The target is methylenetetrahydrofolate reductase from Pseudomonadota, an enzyme of folate metabolism.

Target sequence: MSLSRLSVELIPRSADALRDDIAAVKQLLPAADTLNIPDLMRFPLRSWDAAAQMQPLFPRIVPHVRAIDIAPDAPLPGANQPGLEEVLVVHGDPPADLAHRTYRNSTESIIRRYKKEAPHLRIYAAFDPYRRAPWHELEEIARKKEAGAEGFFTQPVFDLKLFDLCREWLSGETVFWGLSPVIGPRSRSYWETTNRVVFPKNFVPTLEANITFAQTVLKSLATDKGHVYLMPLRVKLEQYLPALQAVLS

The starting design is a 68-residue minibinder: MYYDGPMIPAQKEKAAAFLREEFGVDFSKLSPERIERLLALFQRAIQQSGEGQLSDEEFSALIEDFLR

In silico complex, binder last:
């Protein structure tokens, strides 16, 4: 059994570093067919510029775009970029104390702009079960669909019961289900303090436990030809990716 | 996928708990101004650590240097 799509998120620290990580992913996780590139304001390489440079190296590339960064009269990132086919639009959170200007855009408004101004692009949106009540997030999903979102990328799941519940809620949607290893107390604190994750009581922040959990989710999604969004943060790729490849024929 | 932005009160409580447990911080001995500066430092450091730009040793050194 195989997945419909397997995405790996890699950090665009520099073009050379990203190329090295891509080469590692191709060797360690050949099942990966999609590259997600976040737009991280602390790096000079913007996600869509990275996508242009990496285009010959990966079958599908999905740069992330932050809705709050887009001025009303500015061109949409990636809209005129040759070969770009897919974009993930996320809201973005403003930095605490910066000169960087943000704009009052809803994610939905930016999705509508993409569908009007660059209809050749497939536009994805985020699903986040941690930041607000589930019904409020599901209402937002409905608005993103109405705006033209063609699928969703989720924050990482860490609880099989929550995962199953979210699968019921998003039944009929194209969903890239998020996975990320959380090893040690600093990684756990990152997800708790930055992303509002509440871990289940039985969560164990070890490499082995995270691999076992990811294998369980991968096997379940592979049975249904599902989609996966892998975020291998703070882990040596060679210690994590081969174990995931092993459960994917 | 990444979020950035200021911590809300619930996130600040989680950060404080982490700092108490992992670094032994006694918040009753810190002024409100030092607590605010510590939490701001923590937010930057934990975000950089989570993004792979700061080693565990570098993270610890930043917090320990502030507390000295």
């Amino acid at each position: 059994m195989s997945l419909s799509r397997l995405s790996v998120e890699l950090i665009p620290r520099s073009a050379d570093a990203l190329r090295d990580d891509i080469a590692a992913v191709k060797q360690l996780l050949p099942a990966a067919d999609t590259l997600n590139i976040p737009d991280l304001m602390r790096f000079p390489l913007r996600s869509w510029d990275a996508a242009a440079q990496m285009q010959p190296l990966f079958p599908r590339i999905v740069p992330h775009v932050r809705a709050i960064d887009i001025a009303p009269d500015a061109p949409l990132p990636g809209a005129n970029q040759p070969g770009l086919e897919e974009v993930l639009v996320v809201h973005g959170d403003p930095p605490a104390d910066l000169a960087h200007r943000t704009y009052r855009n809803s994610t939905e408004s930016i999705i509508r702009r993409y569908k009007k101004e660059a209809p050749h692009l497939r536009i994805y949106a985020a699903f986040d079960p941690y930041r607000r009540a589930p019904w409020h997030e599901l209402e937002e999903i409905a608005r993103k669909k109405e705006a033209g979102a063609e699928g969703f990328f989720t924050q990482p799941v860490f609880d099989l019961k929550l995962f199953d519940l979210c699968r019921e809620w998003l039944s009929g949607e194209t969903v890239f289900w998020g996975l990320s290893p959380v090893i040690g107390p600093r990684s756990r604190s990152y997800w708790e303090t930055t992303n509002r994750v509440v871990f289940p009581k039985n969560f164990v922040p070890t490499l082995e436990a995270n691999i076992t959990f990811a294998q369980t989710v991968l096997k379940s999604l592979a049975t249904d030809k599902g989609h996966v969004y892998l975020m291998p943060l703070r882990v040596k790729l060679e210690q994590y990716l081969p174990a995931l490849q092993a459960v994917l024929s | 996928m990444y979020y950035d932005g200021p911590m809300i009160p619930a996130q600040k409580e989680k950060a404080a708990a982490f700092l108490r447990e992992e670094f032994g911080v006694d918040f009753s001995k810190l002024s409100p101004e030092r607590i605010e500066r510590l939490l701001a430092l923590f937010q930057r450091a934990i975000q950089q650590s989570g993004e792979g730009q700061l080693s565990d040793e570098e993270f610890s050194a930043l917090i320990e240097d502030f507390l000295r």

The site on the target includes a helical stretch from P185 to N195, strand residues such as A126, T154 and Y229, and surrounding loops. It mixes nonpolar side chains with several arginines, among them R42, R186 and R234. All structures and effects on binding here are computed estimates, presumably reasonable but not measured.

## Step 1: Q11E

Binder Q11, in helix 1, hydrogen-bonds to the backbone of target T193 and T194 and rests against T193 and R196. My read on Q11E is a predicted loss in affinity, so the starting design remains the running best. The variant cannot be placed reliably on the target. Glutamate lacks glutamine's hydrogen-bond donor, which may be what that backbone needs.

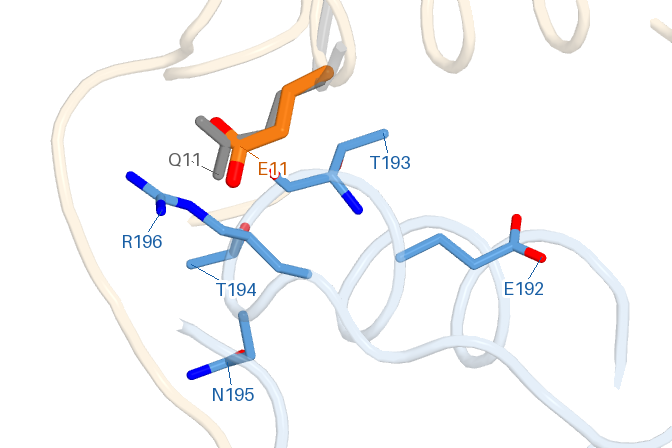
Q11E laid onto the earlier design's pose, with the old side chain gray, the new one orange and target residues E192 to R196 blue. Throughout, dashed lines are the polar contacts of just the one model drawn; the description keeps to bonds found in a majority of the models.

## Step 2: A15V

Binder A15, also in helix 1, only grazes target T193. With valine there, the modelled hold on the target is looser, and alanine stays. No dependable bound arrangement emerges, so crowding by the branched side chain is only a guess.

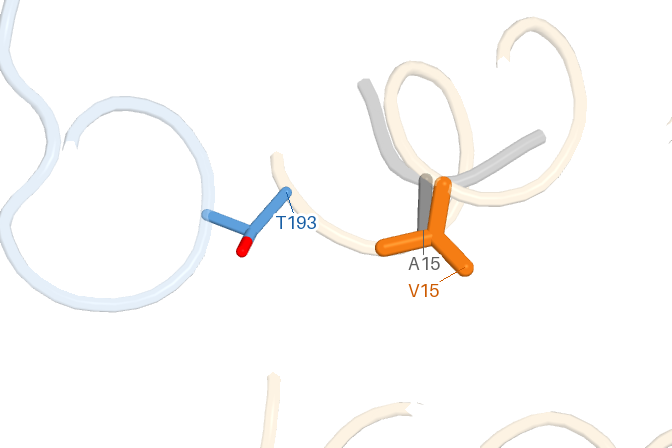
A15V beside target T193.

## Step 3: G50M

Binder G50, in helix 2, makes faint contact with target Y190, L233 and R234. Predicted binding under G50M is improved, and the mutation is carried forward. Methionine settles against those same residues, probably filling space that glycine leaves empty. That appears to outweigh the loss of binder I46's contact with target S189 and binder S49's backbone hydrogen bond to target R234.

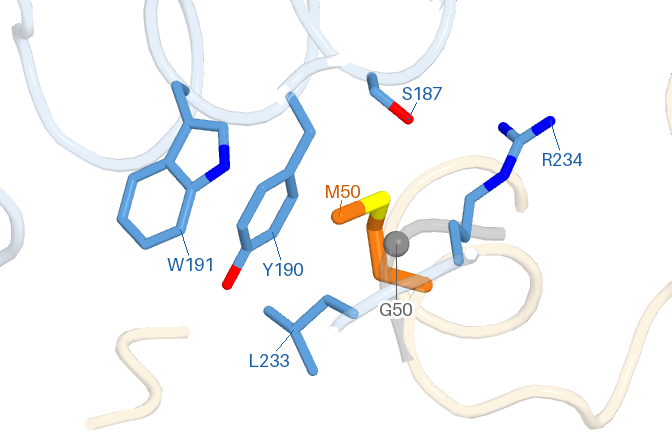
G50M among target S187, Y190, W191, L233 and R234.

## Step 4: F59N

Binder F59, in helix 3, lies against target R186. Applied to the running best, F59N is predicted to disfavor binding and is dropped. Asparagine hydrogen-bonds to R186, but binder D56 loses its salt bridge and backbone hydrogen bond to that arginine. The ring may hold R186 in position for its other partners.

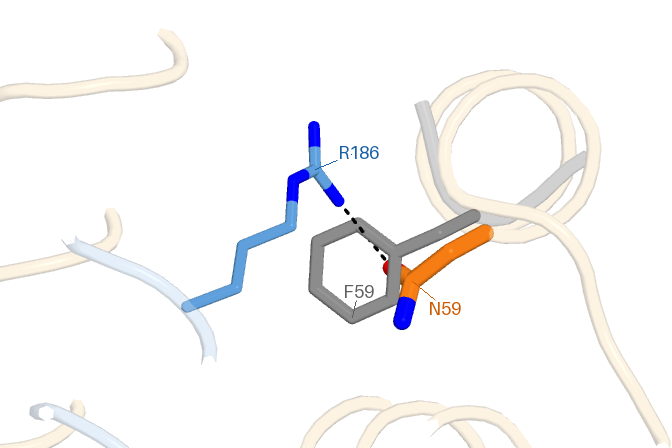
F59N beside target R186.

## Step 5: F42Y

Binder F42, in helix 2, leans on target T193. I read F42Y as a predicted gain in affinity, and it joins the running best. The ring keeps its contact, while the added hydroxyl hydrogen-bonds to target T193 and to both the side chain and backbone of S189. The likely benefit is polar bonding at no cost in packing.

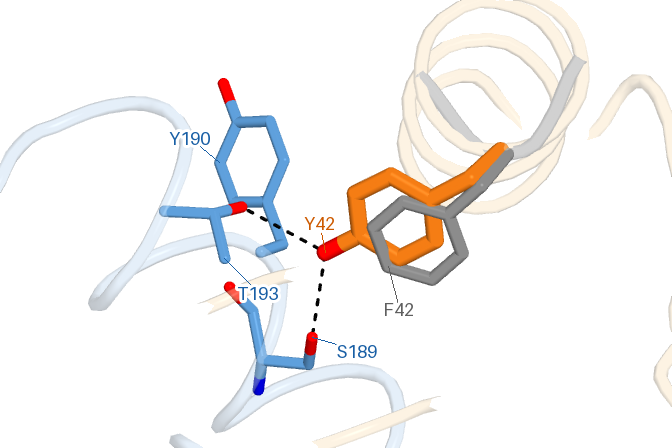
F42Y with target S189, Y190 and T193.

## Step 6: Y42N

Binder Y42, bonded to target S189 and T193, now becomes asparagine. The computed effect is a looser hold, so tyrosine stays. N42 has no lasting contact with the target, and binder I46 loses touch with target R186. Polarity alone seems insufficient: the ring probably supplies both reach and packing.

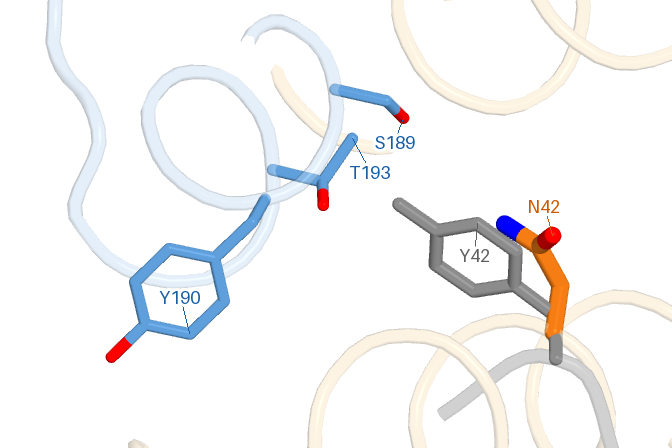
Y42N with target S189, Y190 and T193.

## Step 7: M1F

Binder M1, in the N-terminal loop, nestles against target A126, T154, Q155 and Y229, with a backbone hydrogen bond to Y229. Under M1F, binding is predicted to improve, and the mutation is kept. Phenylalanine contacts target V90, A126, T154 and Q155, and its backbone bonds to Q155 as well as Y229. A rigid ring may fill this strand-lined spot better, although binder Y2 loses contact with target I11 and L233.

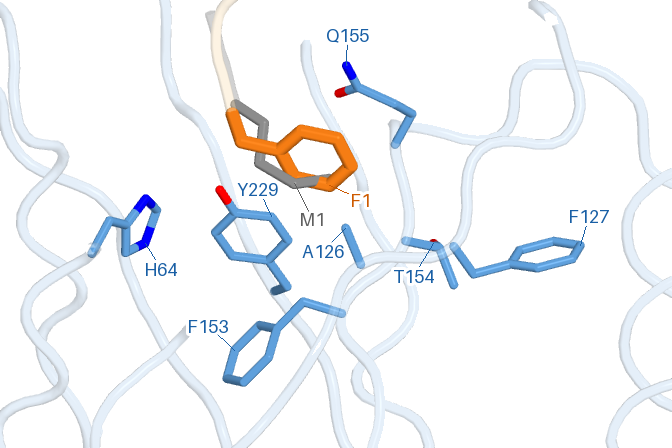
M1F among target H64, A126, F127, F153, T154, Q155 and Y229.

## Step 8: S49L

Binder S49, in helix 2, hydrogen-bonds to target R234. S49L favors binding in the prediction and becomes part of the running best. Leucine gives up that bond and lies against target R186 and R234, plausibly using the nonpolar stems of these arginines. Among other shifts, binder E22 gains a salt bridge to target R186, and binder F1 loses its backbone bond to target Y229.

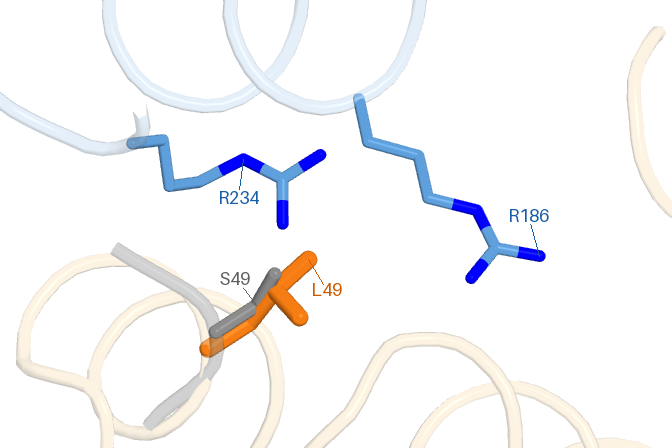
S49L with target R186 and R234.

## Step 9: Q47G

Binder Q47, in helix 2, only brushes target R42, Y190 and T194. I expect no real difference in affinity from Q47G, and the running best is unchanged. Glycine retains a trace of contact with R42, while binder E51 and Q53 pick up contact with that arginine and binder D4 loses its salt bridge to it. The glutamine seems to contribute little in this setting.

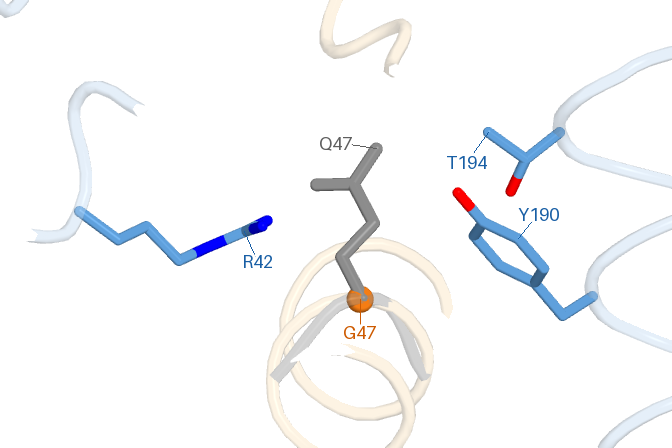
Q47G with target R42, Y190 and T194.

## Step 10: F23Y

Binder F23, in helix 1, is just within reach of target R186. With tyrosine, the modelled hold is neither tighter nor looser, so phenylalanine stays. Y23 hydrogen-bonds to R186, but that arginine loses its salt bridge with binder E22 and its bond to the backbone of binder D56. This looks like an even exchange of partners.

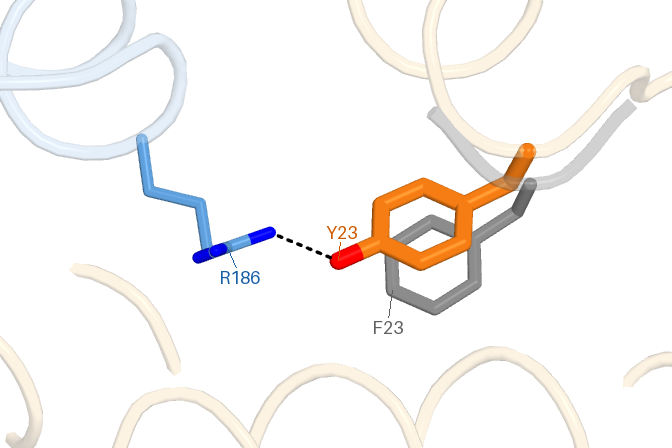
F23Y beside target R186.

## Step 11: E51F

Binder E51, in helix 2, forms a salt bridge with target R42 and sits against I11, L40 and F43. Computed binding under E51F is improved, and the mutation is carried forward. The ring touches all of those residues and extends to target Y190 and L233. This largely hydrophobic patch probably suits an aromatic group better than a carboxylate, even at the price of the salt bridge.

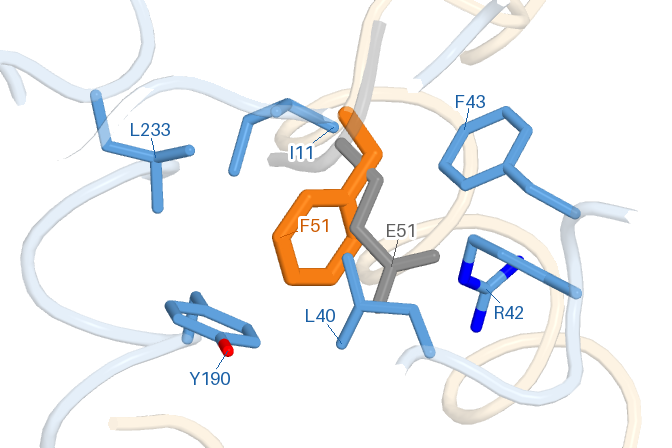
E51F among target I11, L40, R42, F43, Y190 and L233.

## Step 12: Q47G alongside F51

In the running best, binder Q47 now hydrogen-bonds to target R42 and rests on Y190 and T194. Applied here, Q47G is again predicted to be binding-neutral and is not adopted. Glycine keeps only marginal contact with target R42 and Y190. Even these fuller glutamine contacts appear dispensable.

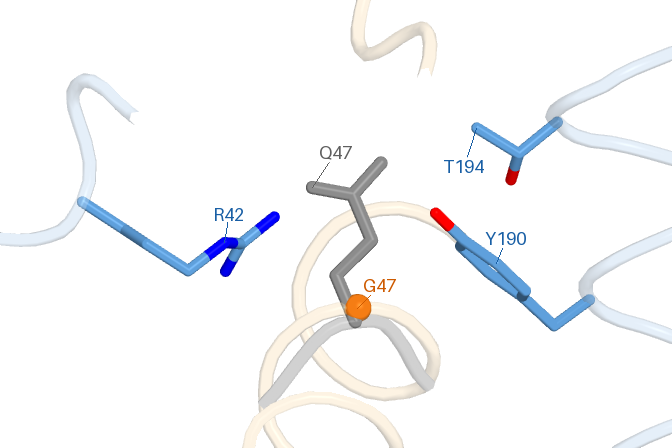
Q47G near target R42, Y190 and T194.

## Step 13: D56K

Binder D56, in helix 3, forms salt bridges with target R186 and R234, and its backbone hydrogen-bonds to R186. My read on D56K is a large predicted loss in affinity, and aspartate stays. The variant finds no trustworthy position on the target. Reversing the charge most likely turns attraction to these arginines into repulsion.

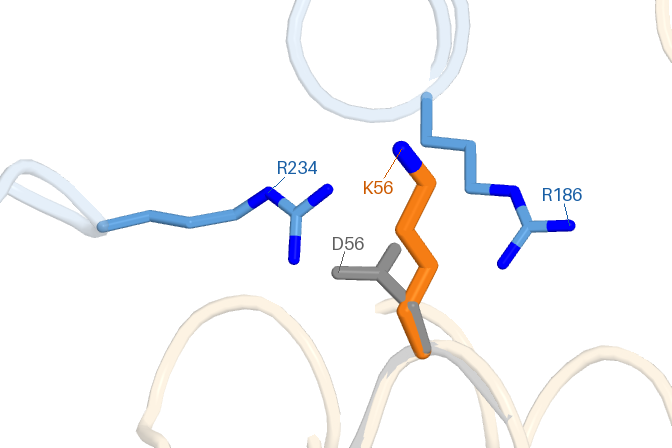
D56K laid onto the earlier design's pose, with target R186 and R234.

## Step 14: D4N

Binder D4, in the N-terminal loop, pairs with target R66 but also sits near the negative charge of target D93. Changing it to asparagine leaves the expected hold neither tighter nor looser, so D4 remains. N4 hydrogen-bonds to target Y190 instead, while binder F1, Y2 and Y3 shed some contacts. Losing an attraction and a repulsion together may roughly cancel.

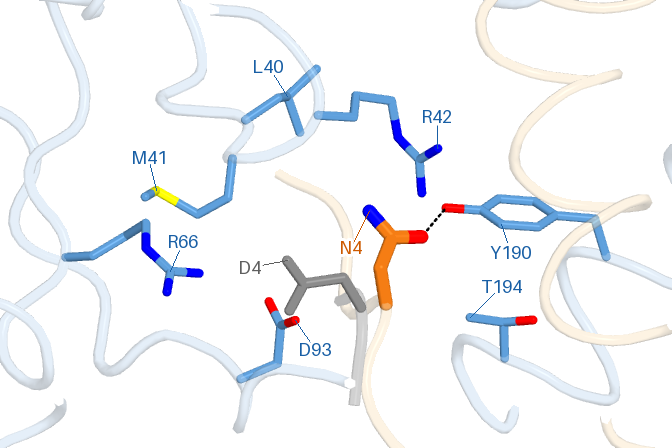
D4N with nearby target residues including R42, R66, D93 and Y190.

## Step 15: Q47W

Binder Q47 still bonds to target R42 and touches Y190 and T194. Predicted binding under Q47W is preserved, and the running best stands. Tryptophan spreads over target L40, R42, F43 and Y190, but binder Y2 loses contact with L40 and binder F51 with R42. The large ring may mostly take over surface that the binder already covers.

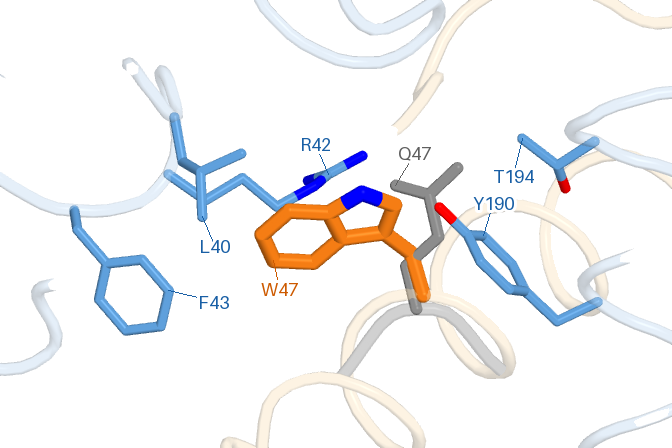
Q47W among target L40, R42, F43, Y190 and T194.

## Step 16: Y3R

Binder Y3, in the N-terminal loop, lies against target D93, R131 and N195, hydrogen-bonding to D128 and, through its own backbone, to N195. Y3R is computed to be binding-neutral, and tyrosine stays. Arginine forms salt bridges with target D93 and D128 but brings its positive charge close to target R131, which may offset them.

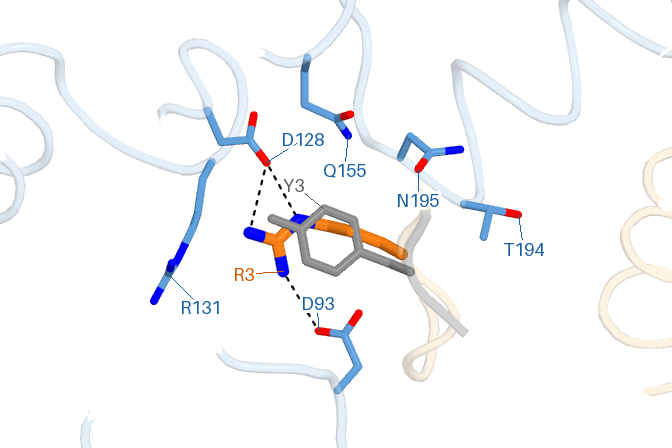
Y3R with nearby target residues including D93, D128, R131 and N195.

## Step 17: L49E

Binder L49 rests against target R186 and R234. I read L49E as a predicted loss in affinity, so leucine is retained. Glutamate forms salt bridges with both arginines, while binder E22 loses its own to R186. The contacts alone do not explain the result; the cost of stripping water from the carboxylate may exceed what the bridges return.

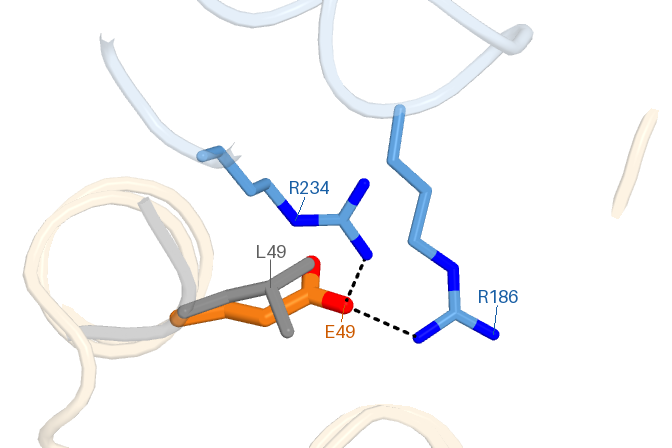
L49E with target R186 and R234.

## The best design and what the target wants

The overall best design comes from step 11 and carries M1F, F42Y, S49L, G50M and E51F. It is predicted to bind far better than the start, with a confidently modelled interface.

Final sequence: FYYDGPMIPAQKEKAAAFLREEFGVDFSKLSPERIERLLALYQRAIQQLMFGQLSDEEFSALIEDFLR

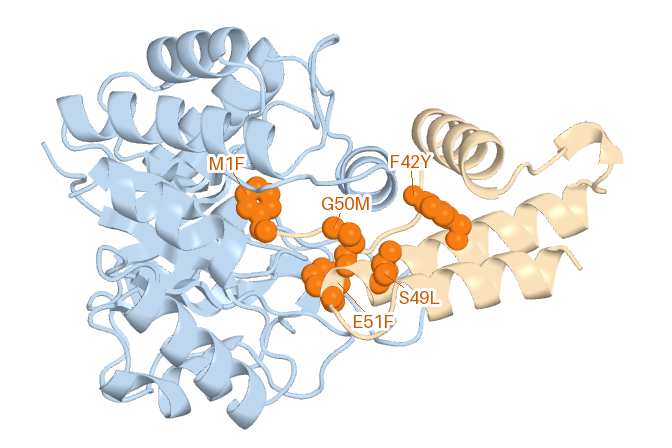
The whole final complex, with the target pale blue, the binder pale orange and the side chains that differ from the start as orange spheres.

The predictions favor a binder whose helix 2 presents substantial nonpolar side chains: leucine at 49 against target R186 and R234, methionine at 50 by target Y190 and L233, and phenylalanine at 51 on the patch around target I11, L40 and F43. They also favor phenylalanine at binder position 1, against the target's strands, and tyrosine at 42, where the hydroxyl reaches target S189 and T193.

Around target R186 and R234, the favored arrangement combines an acid at binder position 56 with packing from L49 and F59. Lysine at 56 brings the largest predicted loss, while glutamate at 49 and asparagine at 59 fare worse despite their new polar contacts. The predictions also argue against shortening binder Y42 to asparagine, and against Q11E and A15V where helix 1 meets target T193.

Binder positions 3, 4, 23 and 47 tolerate the mutations tried, without predicted benefit. A new contact is therefore best judged together with the contacts it displaces and the charges that surround it.